Reading an antibody interface with a BON domain protein

The target, a BON domain protein from Planctomycetia (possibly one domain of a longer protein): MLLEASPAATAVAKNEAARAAIDETLVARIERIVRCRTGGRIRDLRVDVSEKRVVISGQTTTYYAKQLVTHAALDEIRDRALTNAIEVQ

The starting antibody Fv, with its heavy-chain and light-chain variable domains: VH: EVQLVESGGGLVQPGGSLRLSCATSGYNFNRHDLHWMRQAPGKGLEWVAGINWRSGKTSHNQRFMDRFTISVDKSTSTAYMQMNSLRAEDTAVYYCARDLGKSSSGGAAPFDVWGQGTLVTVSS VL: DIQMTQSPSSLSASVGDRVTITCRASQDIDGVLNWYQQKPGKAPKLLIYYADSLQSGVPSRFSGSGSGTDYTLTISSLQPEDFATYYCQQKYGSPSTFGQGTKVEIK

The predicted pose of the binder on its target:
């Protein structure tokens, strides 16, 4: 299919690309600060985002480390809900 | 275009073994974990296992982990599930799926692309 | 394991009706709840993820809501192509688990 989209469709696609770039930057910042503040104690750390939510998952051995993740992530989040799905084993 | 294609299903006797394949194409498999689910006839969905392509780390539903193992072959972009000691209760359609995520291994991401499924029938 | 219980197990509705399906988790899953549609003989298709995010390509008549243990999938105006079984899934805890499904039949 040829990509001769309407001006409205082109604007939507451009907005989605800008949001994706913002999301990738946010994911990288959260991963960095979480690894730093937890001293690498989170195994298999993963940060996933949606328009309304940041979800952090992984494994650790203490609830203290899990709580450090929440505090670290909240420093980077302005207008999204945070879900801490880290599993304490 | 993202595609996952399962194969290797068939009829097998109780106690037998079968290896399922999941051929992937159209995306960077290093950015998505791959998972296996199953669905017995007329029943719901059940998560079996997942694997990260880069690290090779796996996660397993404990009810299957001694009989089912998963692996990947990066050179052919194919994931595998080896099923051993099969029982009648393992009769199901088996699906592979990728998760939505783009970053590190593991996680809470949903399964955004599924294969068509392959039927495994365990019967005398 | 976290059990997921869907209600109702089945329902019949007319084209144009508003349909709601509920999913209850046996413990708080903090919004890590996905919805899938499955038509007979087909693989599941992702509709909603993280409780309320609409997957790309899914019609806007589908929406999700909920928090804690209680979640809802809503179809605002049921269409003939929405005849399917719907499954919720939690990915908060391991192993990930699915609800038993809700079959939606068109009158």
């Amino acid at each position: 299919m040829l990509l001769e989209a309407s001006p409205a469709a082109t604007a939507v696609a451009k907005n989605e690309a800008a949001r994706a770039a913002i999301d990738e930057t946010l994911v990288a910042r959260i991963e960095r600060i979480v690894r730093c503040r937890t001293g690498g104690r989170i195994r298999d750390l993963r940060v996933d985002v949606s328009e309304k939510r940041v979800v952090i998952s992984g494994q650790t051995t203490t609830y203290y480390a899990k709580q450090l993740v929440t505090h670290a992530a909240l420093d980077e989040i302005r207008d999204r809900a945070l879900t801490n799905a880290i599993e304490v084993q | 275009e993202v595609q996952l294609v399962e194969s290797g299903g068939g009829l097998v006797q109780p106690g037998g073994s079968l290896r399922l394949s999941c051929a992937t194409s159209g995306y960077n498999f290093n950015r998505h974990d791959l998972h296996w689910m199953r669905q017995a006839p007329g029943k719901g969905l059940e998560w079996v296992a997942g694997i990260n392509w880069r690290s090779g780390k796996t996660s397993h539903n404990q009810r299957f982990m001694d009989r089912f193992t998963i692996s990947v072959d990066k050179s052919t972009s194919t994931a595998y599930m080896q099923m051993n000691s099969l029982r009648a209760e393992d009769t199901a359609v088996y699906y592979c799926a990728r998760d939505l995520g783009k970053s590190s291994s593991g996680g809470a991401a949903p399964f955004d692309v599924w294969g068509q499924g392959t039927l495994v029938t365990v019967s005398s | 394991d976290i059990q997921m219980t869907q209600s109702p197990s089945s329902l019949s509705a007319s084209v144009g009706d508003r349909v709601t399906i509920t999913c209850r988790a046996s413990q708080d899953i903090d919004g890590v709840l996905n919805w899938y549609q499955q038509k007979p003989g087909k693989a599941p298709k992702l509709l909603i993820y993280y409780a309320d995010s609409l997957q790309s390509g899914v019609p806007s008549r589908f929406s999700g809501s909920g928090s804690g243990t209680d979640y809802t999938l809503t179809i605002s105006s049921l269409q003939p192509e929405d005849f399917a079984t719907y499954y919720c899934q939690q990915k908060y805890g391991s192993p990930s688990t699915f609800g038993q499904g809700t079959k939606v039949e068109i009158k």

Residues are numbered sequentially along each chain, not by an antibody scheme. The site centres on the target's strand and loop residues from Asp44 to Ser57 and from Thr83 to Glu87, with helical residues such as Glu31 and Lys66 also in play. At the start, heavy-chain Asp33 and Asp99 form salt bridges with target Arg46, and heavy-chain Lys57 pairs with target Asp44. Light-chain Tyr50 rests against target Asp48 and Val55, light-chain Ser53 hydrogen bonds to target Ser50, and light-chain Asp30, Val32 and Tyr92 gather around target Thr83.

All structures and outcomes here are computed by a model, and none comes from an experiment. Each variant is compared with the reference, the best design up to that point, beginning with the starting Fv.

What does light-chain Ser53→Glu, in CDR-L2, do to the design?

Prediction: The variant ranks far higher and becomes the reference. The serine hydrogen bonds only to target Ser50. Glutamate keeps that bond, adds hydrogen bonds to the backbone of target Glu51 and Lys52, and lies against Lys52. Its longer reach and its carboxylate, a good acceptor for backbone NH groups, probably let it grip this loop well enough to outweigh the nearby negative charge of Glu51.

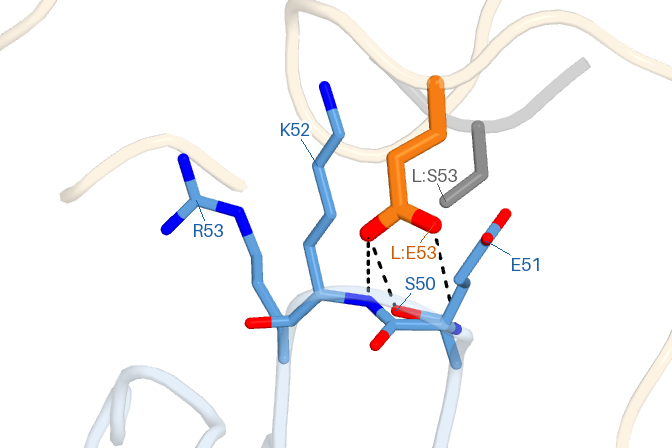
Light-chain Ser53→Glu beside target Ser50, Glu51, Lys52 and Arg53, with the old side chain in gray, the new one in orange and target residues in blue. Here and below, any dashes link polar atoms that lie close in one sampled model; the text counts only contacts that most of the models share.

How does light-chain Asp52→Glu, one position earlier in CDR-L2, compare?

Prediction: It ranks about the same, so the reference keeps Asp52. The aspartate forms a salt bridge with target Lys52, whereas the longer glutamate only grazes target Lys52 and Arg53. A backbone hydrogen bond to Arg53 is lost at light-chain Tyr50 and gained at light-chain Asp30, so the changes may roughly cancel.

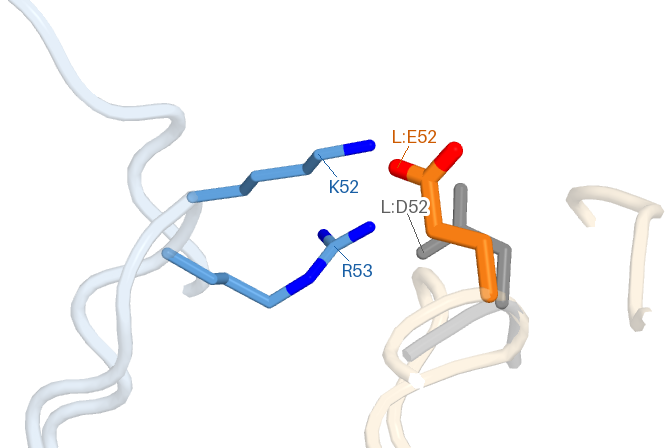
Light-chain Asp52→Glu with target Lys52 and Arg53.

What follows from light-chain Tyr50→Ile, also in CDR-L2?

Prediction: The modelled interaction gets much weaker, and Tyr50 stays. The tyrosine lies against target Ser50, Arg53 and Val55 and has a backbone hydrogen bond to Arg53. With isoleucine, the model cannot place the antibody reliably, so there are no new contacts to read. A short, branched hydrocarbon probably cannot cover the surface that the flat ring spans.

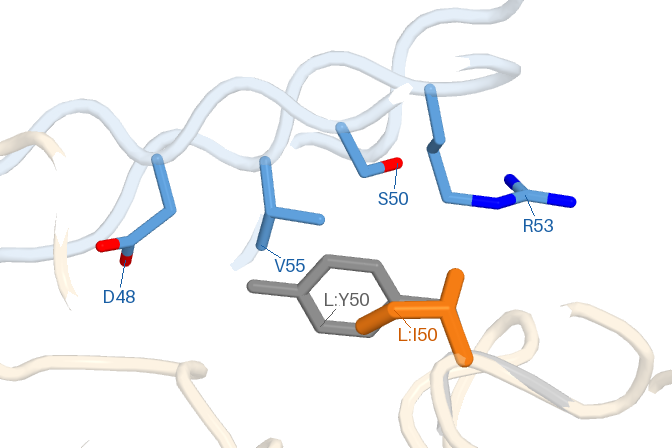
Light-chain Tyr50→Ile with target Asp48, Ser50, Arg53 and Val55.

Where does light-chain Asp52→Asn leave the design?

Prediction: The ranking is essentially unchanged, and the substitution is not kept. Asparagine has nearly the shape of aspartate but no charge. The salt bridge to target Lys52 fades to a faint contact, and light-chain Tyr50 loses its backbone hydrogen bond to target Arg53. In this reference, a neutral polar side chain apparently serves about as well as an acid.

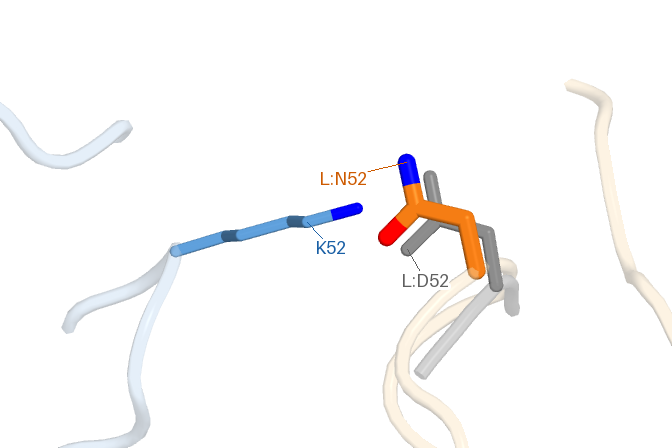
Light-chain Asp52→Asn with target Lys52.

What is the effect of light-chain Asp30→Ser, in CDR-L1?

Prediction: This variant ranks higher and takes over as the reference. The aspartate sits against target Thr83 with a backbone hydrogen bond to it, while serine only brushes target Thr83 and Asn84. The gains appear elsewhere: light-chain Asp52 adds a salt bridge to target Arg53 and a backbone hydrogen bond to target Lys52, and heavy-chain Ser104 bonds to target Glu31. Light-chain Glu53 gives up its bond to the Lys52 backbone but escapes the like charge of target Glu51. Removing an acid with no charged partner may let the whole Fv settle more favorably.

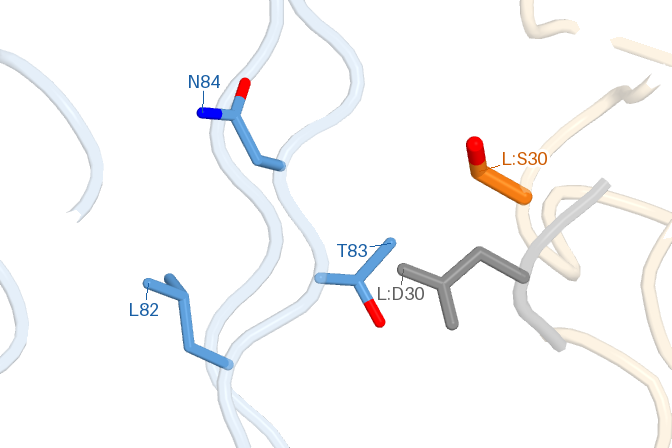
Light-chain Asp30→Ser with target Leu82, Thr83 and Asn84.

How does heavy-chain Leu100→Phe, in CDR-H3, fare?

Prediction: It comes out about level with the reference, which retains Leu100. Neither side chain has a lasting contact with the target. Further along the loop, heavy-chain Lys102 and Ser103 gain backbone hydrogen bonds to target Asp48, and Lys102 meets target Ser50, while heavy-chain Ser104 loses its bond to target Glu31. The loop seems to trade contacts without a net benefit.

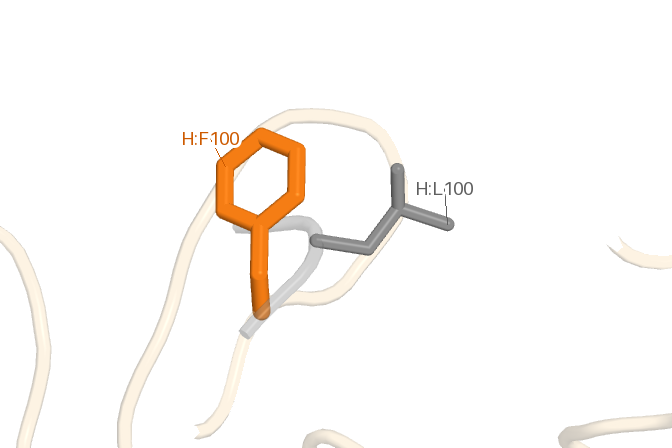
Heavy-chain Leu100→Phe, with no target residue near enough to be drawn.

What happens with heavy-chain Asn30→Arg, in CDR-H1?

Prediction: The rank holds roughly steady, and Asn30 remains. Neither asparagine nor arginine engages the target consistently. The added length and positive charge presumably do little because they find no partner.

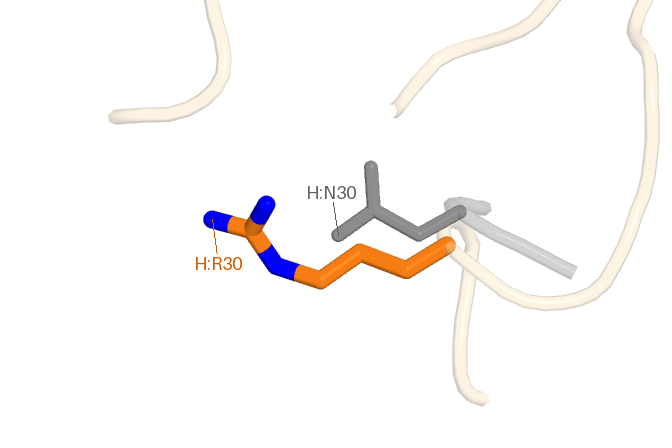
Heavy-chain Asn30→Arg, with no target residue within drawing range.

How does the design respond to light-chain Tyr50→Ser?

Prediction: It ranks far lower, and the substitution is dropped. In the current reference, the tyrosine hydrogen bonds to target Asp48, has its backbone bond to target Arg53, and covers both along with target Ser50 and Val55. The serine variant yields no dependable model of the complex. Serine keeps a hydroxyl, but without the ring it probably can neither reach as far nor fill the space.

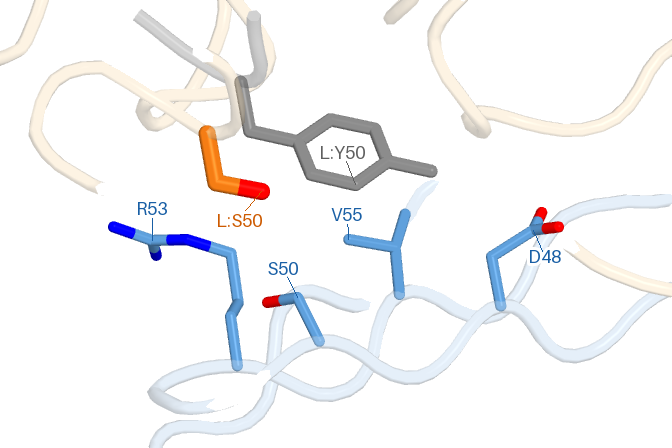
Light-chain Tyr50→Ser with target Asp48, Ser50, Arg53 and Val55.

What does light-chain Ser30→Tyr do in CDR-L1?

Prediction: There is no real change in rank, so Ser30 is retained. Serine skims target Thr83 and Asn84, and tyrosine does the same while also coming just within reach of target Lys66. Since small and large neutral residues perform alike, the earlier gain here more likely comes from losing aspartate than from anything special about serine.

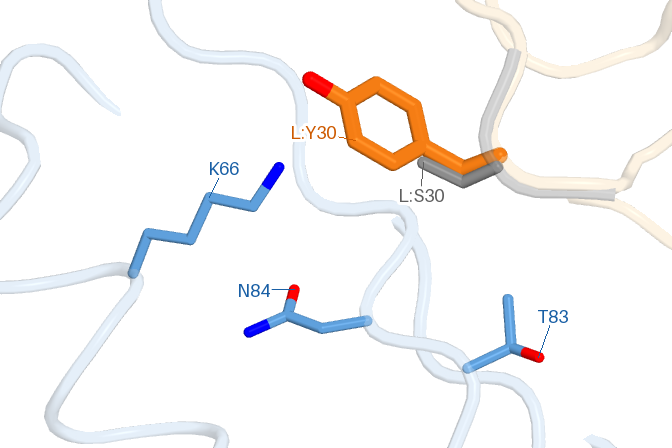
Light-chain Ser30→Tyr with target Lys66, Thr83 and Asn84.

What comes of light-chain Tyr92→Trp, in CDR-L3?

Prediction: The modelled interaction gets weaker, and the reference keeps Tyr92. Tyrosine rests on target Ala85 and hydrogen bonds to target Lys66. Tryptophan preserves the Ala85 contact but not the hydrogen bond, and light-chain Asp52 also loses its backbone bond to target Lys52. The tyrosine hydroxyl can accept a hydrogen bond from lysine, whereas the indole NH is a donor, which may explain the drop.

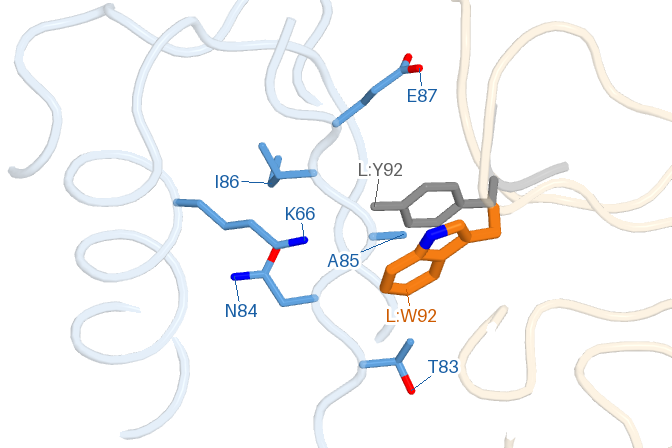
Light-chain Tyr92→Trp with target Lys66, Thr83, Asn84, Ala85, Ile86 and Glu87.

How does light-chain Asp52→Met compare with the reference?

Prediction: The variant falls far below it, and Asp52 stays. By now the aspartate forms salt bridges with target Lys52 and Arg53 and a backbone hydrogen bond to Lys52. Methionine makes only glancing contact with Lys52. Light-chain Tyr50 also loses its hold on target Asp48, and heavy-chain Ser105 loses a backbone bond to target Arg46, although heavy-chain Ala108 gains one to Asp48. A nonpolar side chain seems poorly suited to this basic patch. Glutamate and asparagine are tolerated in an earlier reference, so the need may be for polarity more than for charge itself.

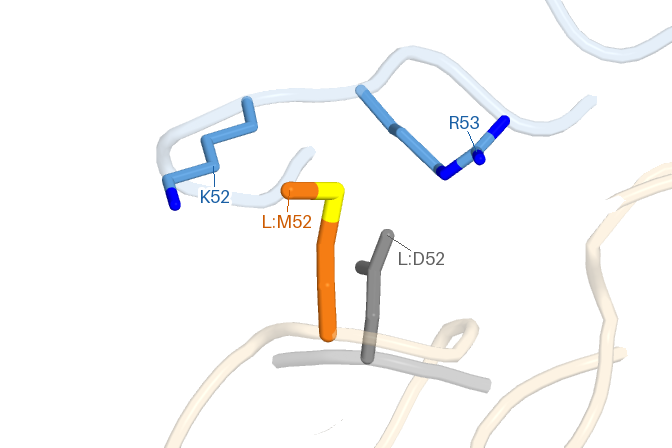
Light-chain Asp52→Met with target Lys52 and Arg53.

What is the result of light-chain Tyr50→Asp?

Prediction: A much weaker modelled interaction rules the substitution out. Tyrosine spans target Asp48, Ser50, Arg53 and Val55, but with aspartate the model finds no trustworthy arrangement. An acid close to Asp48 could be repelled. However, isoleucine and serine also rank far lower, so the loss of the large aromatic side chain is the likelier common cause.

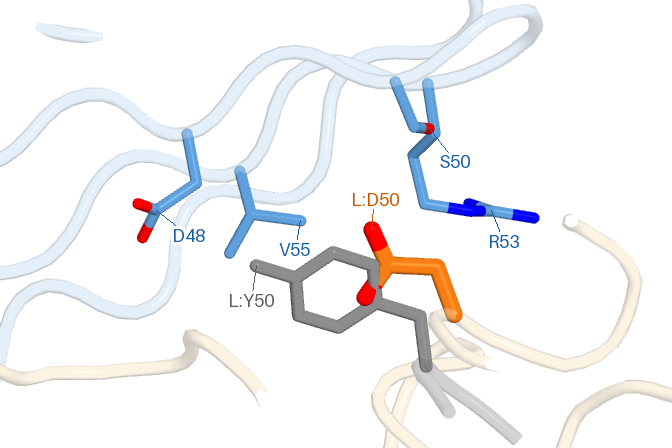
Light-chain Tyr50→Asp with target Asp48, Ser50, Arg53 and Val55.

How does heavy-chain Asp99→Pro, at the base of CDR-H3, affect the design?

Prediction: The design ranks higher, and Pro99 is carried forward in the new reference. The aspartate no longer has its starting salt bridge to target Arg46, and neither it nor proline contacts the target steadily. Instead, heavy-chain Asn52 now lies against Arg46 and hydrogen bonds to it, and heavy-chain Arg54 forms a salt bridge with target Glu31. Heavy-chain Ser104 and Ser105 lose their bonds to Glu31 and Arg46, respectively. Proline restricts the backbone and may reshape CDR-H3 so that CDR-H2 can engage, though the contacts do not establish this.

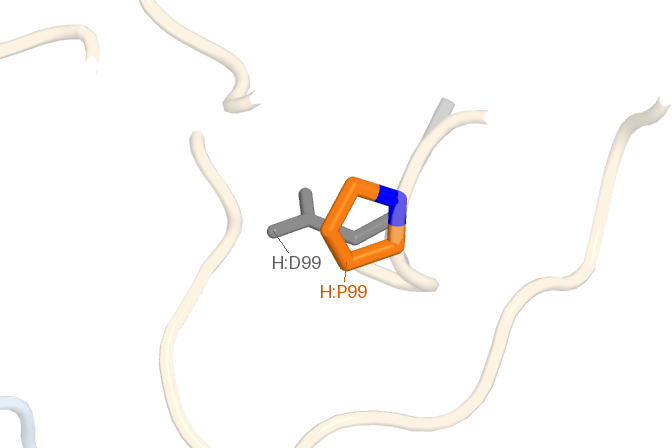
Heavy-chain Asp99→Pro, with no target residue close enough to appear.

What does light-chain Glu53→Tyr do in CDR-L2?

Prediction: It ranks far lower, leaving Glu53 in place. In this reference, glutamate hydrogen bonds to target Ser50, lies along target Lys52 and forms a salt bridge with target Arg53. With tyrosine, the placement of the antibody becomes uncertain. Both serine and tyrosine offer a hydroxyl and both trail glutamate, which suggests that this loop favors a carboxylate on a flexible arm.

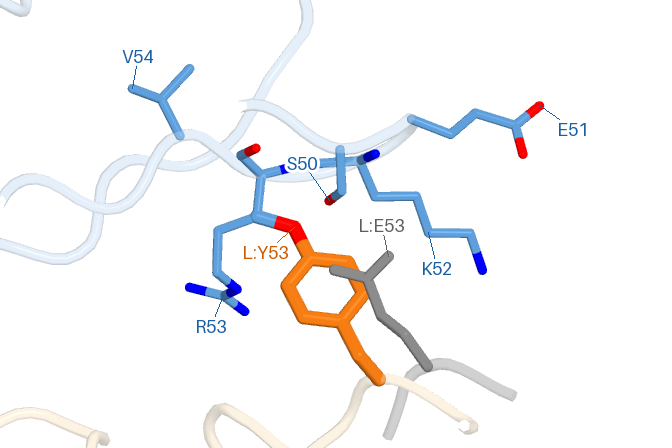
Light-chain Glu53→Tyr with target Ser50, Glu51, Lys52, Arg53 and Val54.

How does heavy-chain Arg54→Ser, in CDR-H2, turn out?

Prediction: The two designs rank about equally, and Arg54 is kept. Arginine forms a salt bridge with target Glu31 but also sits near the positive charge of target Arg35. Serine has no persistent contact. Attraction and repulsion may be lost together, leaving little net effect.

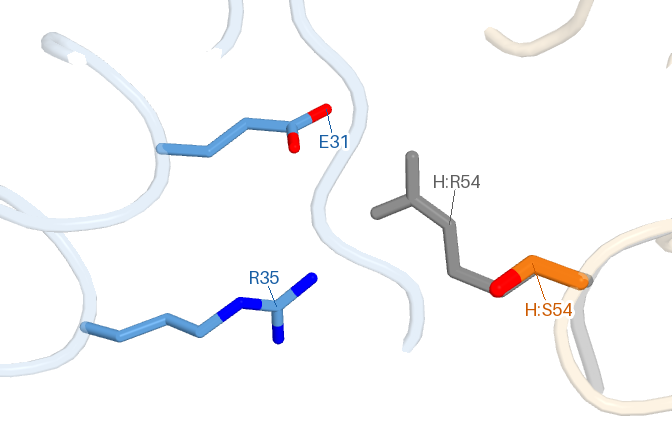
Heavy-chain Arg54→Ser with target Glu31 and Arg35.

The best design overall carries light-chain Ser53→Glu, light-chain Asp30→Ser and heavy-chain Asp99→Pro. It ranks far higher than the starting Fv, and its interface is predicted with confidence.

Its sequence is: VH: EVQLVESGGGLVQPGGSLRLSCATSGYNFNRHDLHWMRQAPGKGLEWVAGINWRSGKTSHNQRFMDRFTISVDKSTSTAYMQMNSLRAEDTAVYYCARPLGKSSSGGAAPFDVWGQGTLVTVSS VL: DIQMTQSPSSLSASVGDRVTITCRASQDISGVLNWYQQKPGKAPKLLIYYADELQSGVPSRFSGSGSGTDYTLTISSLQPEDFATYYCQQKYGSPSTFGQGTKVEIK

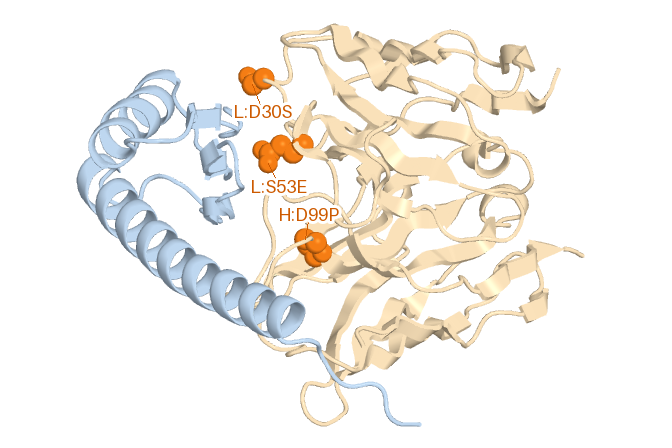
The whole final complex, with the target in pale blue, the antibody in pale orange and the side chains that differ from the start as orange spheres.

For this target, the predictions favor an interface built around CDR-L2. Light-chain position 50 calls for tyrosine, lying across target Asp48, Ser50, Arg53 and Val55. Light-chain position 53 does best with glutamate, and position 52 with aspartate or a similar polar residue, both facing target Lys52 and Arg53. Light-chain Tyr92 adds a ring against target Ala85 and a hydrogen bond to target Lys66. A neutral residue is favored at light-chain position 30, and proline at heavy-chain position 99, both apparently acting indirectly. Heavy-chain Asp33 and Asn52 hold target Arg46 in the final model, though neither is tested by substitution.

The substitutions tried at heavy-chain positions 30, 54 and 100 make little predicted difference. In the light chain, the predictions argue against smaller, nonaromatic residues at 50, methionine at 52, tyrosine at 53, tryptophan at 92 and a return to aspartate at 30.